Nanobody designs against an ArnR1-like winged helix protein

The target is an ArnR1-like winged helix-turn-helix domain-containing protein from a Candidatus Bathyarchaeota archaeon.

Target sequence: MGNRTKYDICFGILKAVKEGCSKPTHIMHLTNLNPNALEVYLSLLSRHGLISRKLNSRRGGPDYEITRKGKEAILRMRKVAELLPLSRSKQQTI

Starting nanobody, numbered sequentially: QVQLQESGGGLVQAGGSLRLSCAASGSTFNIKSMGWYRQAPGKQREFVAISTSDLTAEAGSVKGRFTISRDNAKNTVYLQMNSLEPEDTAVYYCNVWVNSRDYWGQGTQVTVSA

Modelled complex:
Amino acid sequence: MGNRTKYDICFGILKAVKEGCSKPTHIMHLTNLNPNALEVYLSLLSRHGLISRKLNSRRGGPDYEITRKGKEAILRMRKVAELLPLSRSKQQTI
Amino acid sequence: QVQLQESGGGLVQAGGSLRLSCAASGSTFNIKSMGWYRQAPGKQREFVAISTSDLTAEAGSVKGRFTISRDNAKNTVYLQMNSLEPEDTAVYYCNVWVNSRDYWGQGTQVTVSA
């Protein structure tokens, strides 16, 4: 797996949380991040209101949920990728 | 409460294949993720693969050889293990995330001989 931009990483986290992966370790595994990097990105996305942090009293740690702003970010990021595909795709021709 | 039943483990020669299955029963409404972990003797349990309804990921050490899949109608997750190596020898555990809680199976032994 090659190097990802910060936007690629954030997009992956937002998609995982939108899918209902509220637990940080599940988000970590789905996004292939180390724990320190994951904490940085979760804090960033939370500060900008794209995900919301809630304490899970049963488990004793934080859970994350997607916000309306986060869903909007996913939509706009997906549109950019469709307009400017940067990987091999069906549109890669002469 | 959720009960997990793993199957498909066993003894196989290096280069061979196995398919693990894990069926979830009980309070299984709205399962968020299903996955696989493994633990070799003397080592800590490690991540192998995870699946949500739309997303999957496999650990770097098994990517390209192992593929996770789900059958949501049966609440069942599968792990297709190809090109097995002796280093894949471990007890494989099913994991399910539902109702903000992890559930774990009892594990199934996979042994890969040279």

All structures and binding outcomes here are computed, and none has been tested by experiment.

What is the likely effect of T52K/L55R, in the binder's CDR2, where T52 rests on the target's E19 and C21, and L55 on its K15, A16 and E19? Likely a large loss in binding, with no reliable pose. Long, charged side chains may not fit here, though either swap could be responsible.

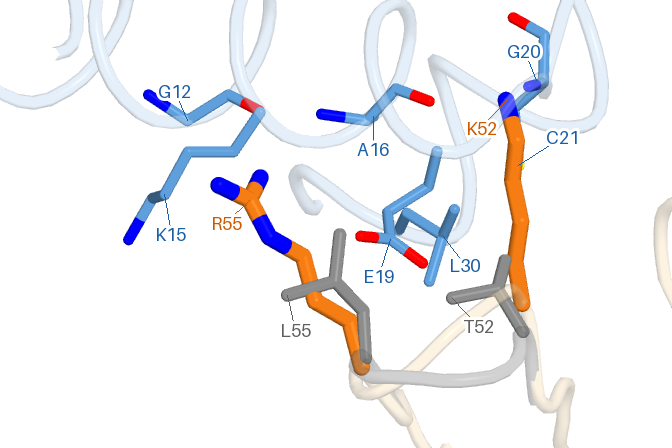
T52K/L55R on the earlier pose near the target's K15, E19 and C21, with old side chains gray, new ones orange and target residues blue. Each close-up shows one of several predicted models, with close polar atoms joined by dashes; a bond that most other predictions lack is treated as absent in the text.

With T52N/L55F at those same positions, how does the binder compare with the starting design? It is predicted to bind far worse, again without a dependable pose. Neither swap adds charge, so size or shape may be the difficulty.

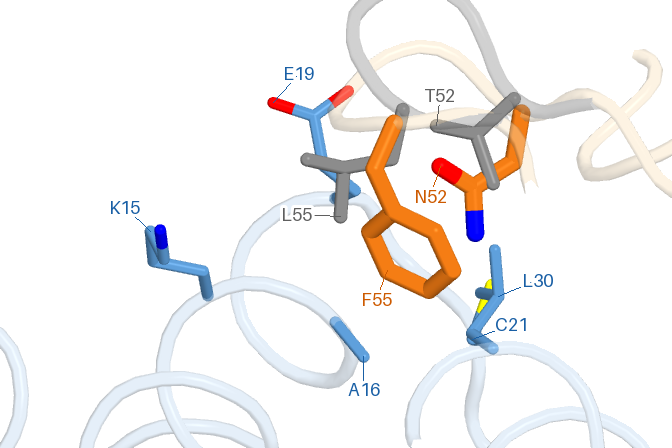
T52N/L55F on the earlier pose near the target's A16, E19 and C21.

Does S53R, replacing a CDR2 serine that hydrogen-bonds to the target's E19, weaken the binder? No, it is predicted to be much stronger, and this becomes the working design. R53 bonds to E19 through its backbone, while framework Y37 loses a hydrogen bond to the target's H29. These contacts don't explain the gain, but positive charge near the acidic E19 may help.

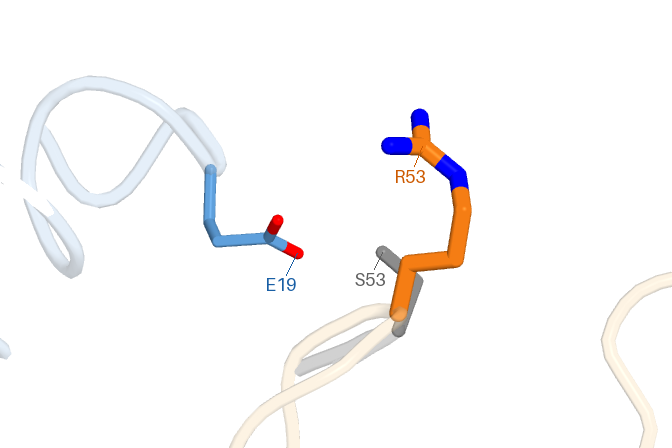
S53R beside the target's E19.

Is T52L/S100L likely to gain or lose affinity, when T52 now hydrogen-bonds to the target's E19 and the backbone of CDR3's S100 bonds to its N56? It is likely to lose a great deal, and no credible pose emerges. Both swaps replace a small hydroxyl side chain with a larger, oily one, which may suit these polar partners poorly.

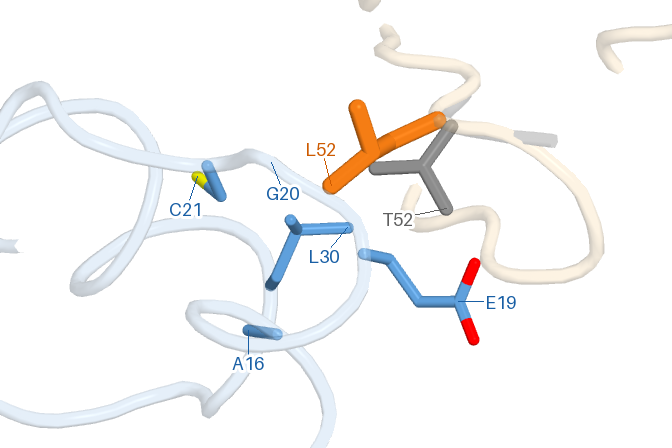
T52L near the target's E19 and C21.

Would R53D/R101Q compromise the binder's hold, given R53's backbone bond to the target's E19 and CDR3's R101 lying against its like-charged R58? Yes, severely, by prediction, and the pose becomes uncertain. An aspartate near E19 could be repelled, though the pair doesn't isolate that effect.

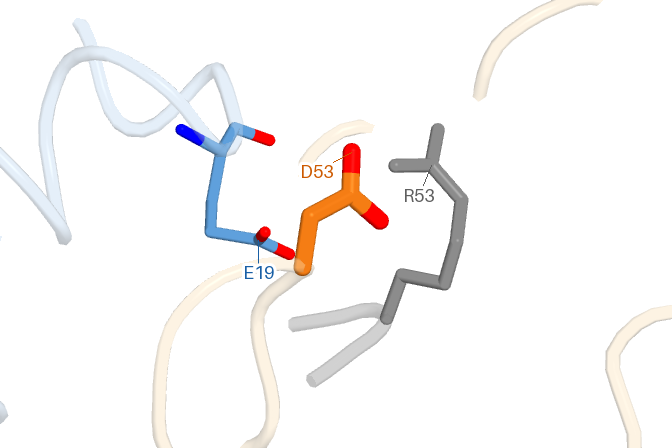
R53D on the earlier pose beside the target's E19.

What should we expect from D54P/N99T, where CDR2's D54 makes a backbone bond to the target's E19 despite sharing its charge, and CDR3's N99 has no consistent partner? Likely a large loss in binding, with no settled pose. Proline lacks a backbone NH and restricts the loop, so it may disrupt the approach to E19.

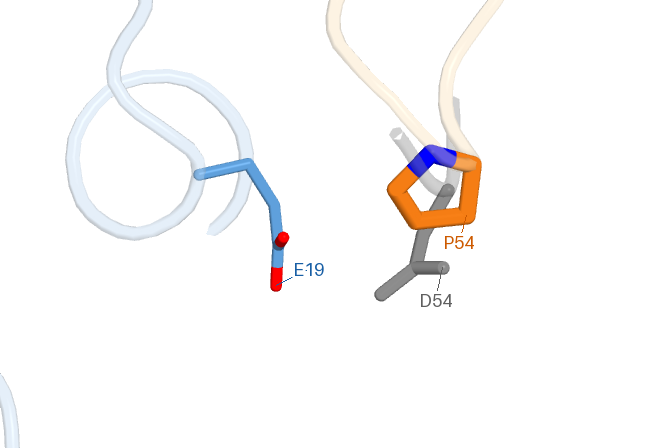
D54P beside the target's E19.

After S100N, at the serine whose backbone bonds to the target's N56, how does the binder compare with the working design? It is predicted to bind worse. The asparagine only grazes the target's N56, R58 and D63, and losing the backbone bond is a plausible cause.

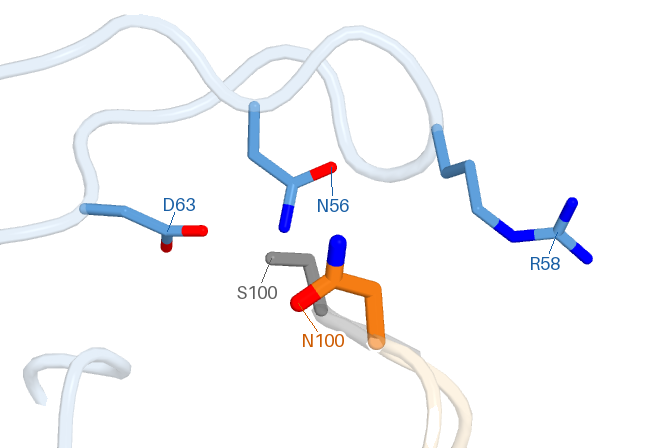
S100N near the target's N56, R58 and D63.

Does I50V, shortening a CDR2 side chain that sits on the target's H26 and L30, make a weaker binder? Yes, far weaker in the prediction. Valine keeps both contacts, and the binder's S33 and N95 gain hydrogen bonds to the target's H26 and K23. However, R53 loses its bond to the target's E19 and W97 comes off its H26, suggesting that isoleucine's extra carbon helps seat the whole binder.

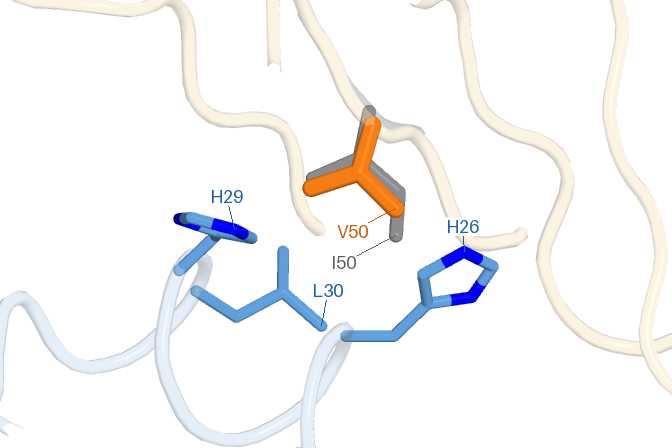
I50V near the target's H26, H29 and L30.

Is affinity likely to rise or fall with L55R alone, replacing the leucine against the target's K15, A16 and E19? It is likely to fall sharply. The arginine forms a salt bridge with the target's E19, bonds to its G12 backbone and touches its L30, but sits near its positive K15. The binder's T52 stops packing on E19, and R53 and R54's predecessor D54 lose their backbone bonds to it. One salt bridge apparently cannot repay a displaced loop.

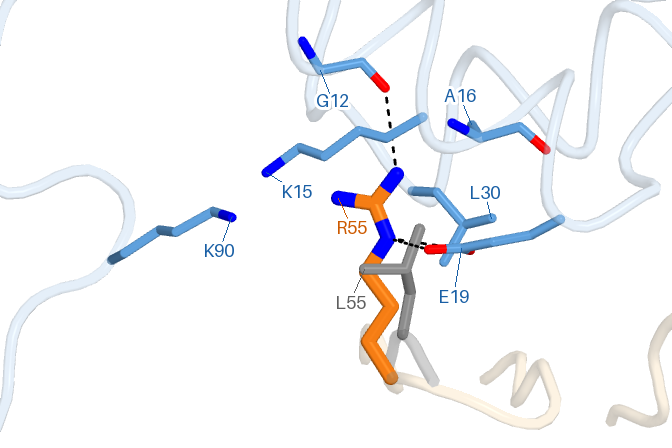
L55R among the target's G12, K15, E19 and L30.

Would D54R/W97Y loosen the hold, with D54 against the target's E19 and CDR3's W97 bonding to its S22 and resting on its K23 and H26? Unlikely; the hold would probably tighten, and this becomes the working design. R54 keeps the backbone bond to E19 without the charge repulsion. Y97 packs on the target's K23 and D63 and hydrogen-bonds to its N56, R59 and D63, while the binder's S33 and N95 gain bonds to its H26. Either swap could account for the gain.

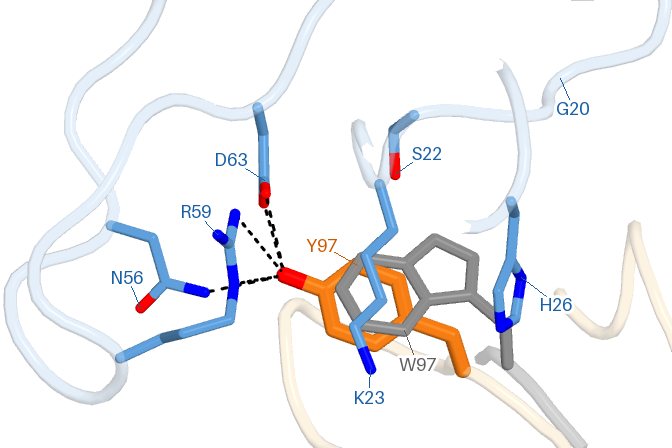
W97Y among the target's K23, N56, R59 and D63.

What is the likely effect of Y97W/D102Q, which replaces that well-connected tyrosine and the CDR3 aspartate salt-bridged to the target's K23? Likely a large loss in binding, with no trustworthy pose. Tryptophan was tolerated earlier, which casts suspicion on the missing salt bridge, though losing the tyrosine hydroxyl may also matter.

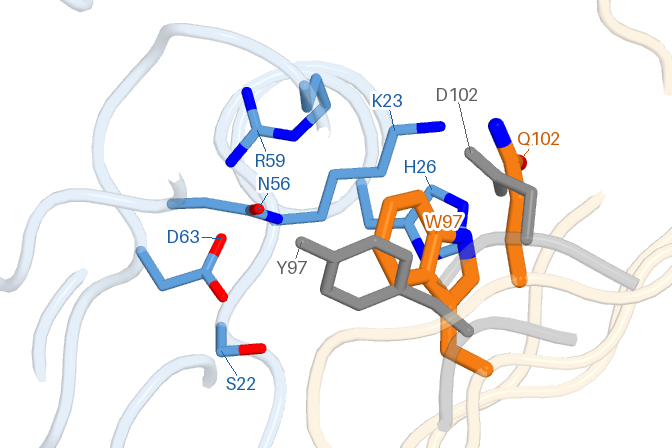
Y97W/D102Q on the earlier pose near the target's K23, N56 and D63.

How does S33T/S100K compare with the working design, in which CDR1's S33 bonds to the target's H26 and S100 to its N56 and D63? It is predicted to bind better, and both swaps are carried forward. T33 keeps the H26 bond and adds packing on the target's C21. K100 keeps the backbone bond to N56, lies along that residue and reaches the backbone of the target's L55. The binder's Y97 gains contact with H26 but loses its bond to the target's R59, and N95 lets go of H26. The added packing may help, though neither swap is tested alone.

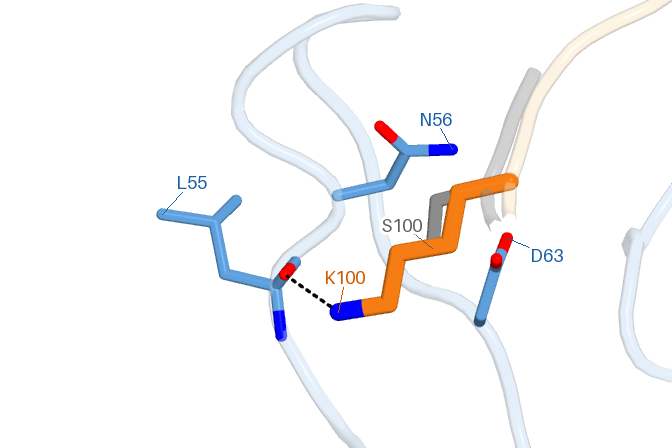
S100K near the target's L55, N56 and D63.

Does I50N/Y97V weaken the binder, given that I50 covers the target's H26 and L30, and Y97 engages its K23, H26, N56 and D63? Yes, a much weaker binder is predicted, with no convincing pose. Asparagine probably suits the L30 surface poorly, and valine has neither tyrosine's reach nor its hydroxyl.

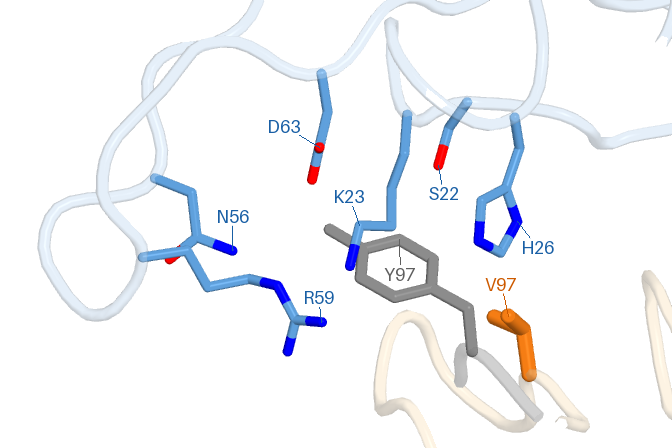
Y97V near the target's K23, H26, N56 and D63.

Is L55V/K100L likely to gain or lose affinity, with the binder's L55 on the target's K15, A16 and E19, and K100 bonded to the target's L55 and N56? It is likely to lose affinity. V55 only brushes the target's E19 and L30, and the binder's T52 and R53 lose their bonds to E19. L100 keeps the N56 backbone bond and touches the target's D63, and Y97 regains its R59 bond. Valine may be too short, though lysine's lost hydrogen bond could also count.

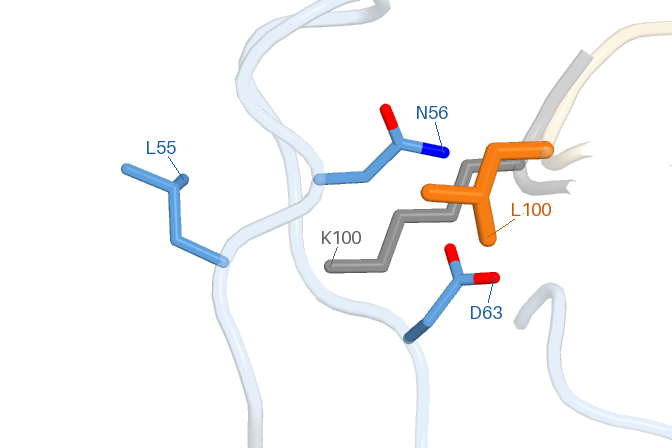
K100L near the target's L55, N56 and D63.

Would R101Y, replacing the arginine that lies against the target's positive R58, compromise the hold? Unlikely; it probably stays about the same, and the working design keeps R101. Tyrosine also rests on R58, so the like-charge pairing seems to cost little.

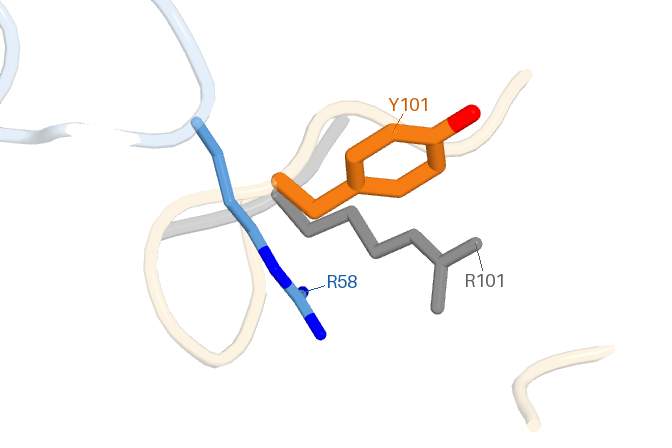
R101Y beside the target's R58.

What might T52V/A57Q do, where T52 bonds to the target's E19 and CDR2's A57 touches its L30? Likely no real change in binding, and it is not carried forward. V52 packs on the target's E19, C21 and L30, while Q57 touches its H29 and L30 and bonds to the L30 backbone. These gains may offset the missing T52 hydroxyl and the loss of T33's bond to the target's H26.

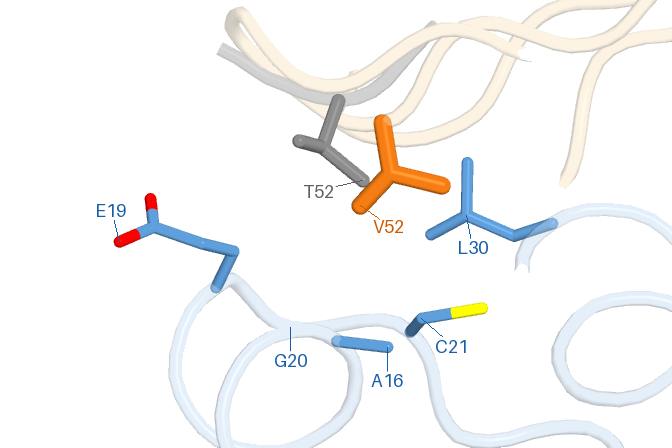
T52V near the target's E19, C21 and L30.

Following T52D/R53F, at two residues that hydrogen-bond to the target's E19, how does the binder compare with the working design? It is predicted to bind far worse. D52 lies on the target's C21 and L30, F53 scarcely meets E19, and the binder's R54 loses its backbone bond there too. Adding an acid and removing a base probably both work against this glutamate.

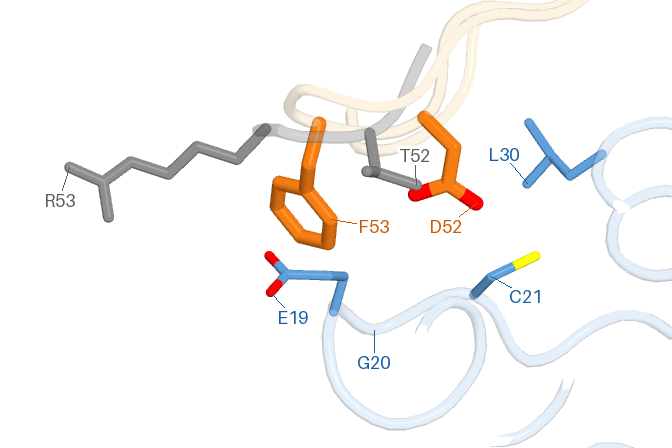
T52D/R53F near the target's E19, C21 and L30.

Does L55Y/D102L make a weaker binder, with L55 seated on the target's K15, A16 and E19, and D102 paired with its K23? Yes, much weaker by prediction, and the pose is unresolved. Tyrosine may be too bulky, and leucine cannot form the salt bridge.

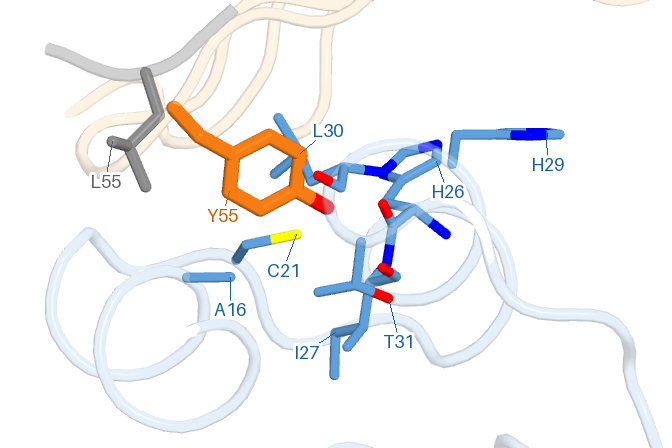
L55Y on the earlier pose near the target's A16, H26 and L30.

Is T33S/L55N likely to gain or lose affinity, when T33 meets the target's C21 and H26, and L55 its K15, A16 and E19? It is likely to lose substantially. S33 keeps only the H26 bond, and N55 trades packing for a hydrogen bond to E19. The binder's R53 loses its E19 bond and Y97 comes off H26. Serine served earlier at 33, so the polar residue at 55 is the likelier cause.

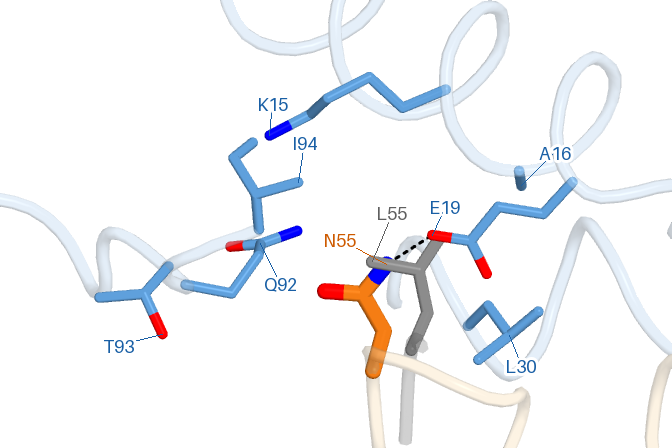
L55N near the target's K15, A16 and E19.

The best design overall carries S33T/S53R/D54R/W97Y/S100K, has a confidently modelled interface and is predicted to bind far better than the start: QVQLQESGGGLVQAGGSLRLSCAASGSTFNIKTMGWYRQAPGKQREFVAISTRRLTAEAGSVKGRFTISRDNAKNTVYLQMNSLEPEDTAVYYCNVYVNKRDYWGQGTQVTVSA

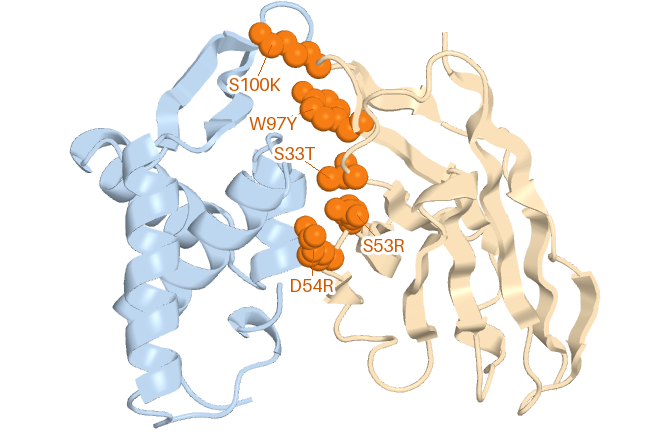
The final complex, with the target pale blue, the binder pale orange and changed side chains as orange spheres.

What does this target want from a binder? The predictions favor a CDR2 that gathers around the target's E19, with a small branched residue at 52 and arginines at 53 and 54. Both arginines make backbone bonds to E19, and in the final model R54 also forms a salt bridge with it and touches the target's I94. Nonpolar packing comes from the binder's L55 on the target's K15, A16 and E19, and from I50 on its H26 and L30, with T33 linking its C21 and H26.

In CDR3, the predictions favor tyrosine at 97 for packing and bonds to the target's N56 and D63, lysine at 100 with its backbone bond to N56, and aspartate at 102 opposite the target's K23. Position 101 accepts arginine or tyrosine. They disfavor acids near E19, proline at 54, long side chains at 52, shortening I50, and replacing the binder's L55 or D102, although much of this evidence comes from paired swaps.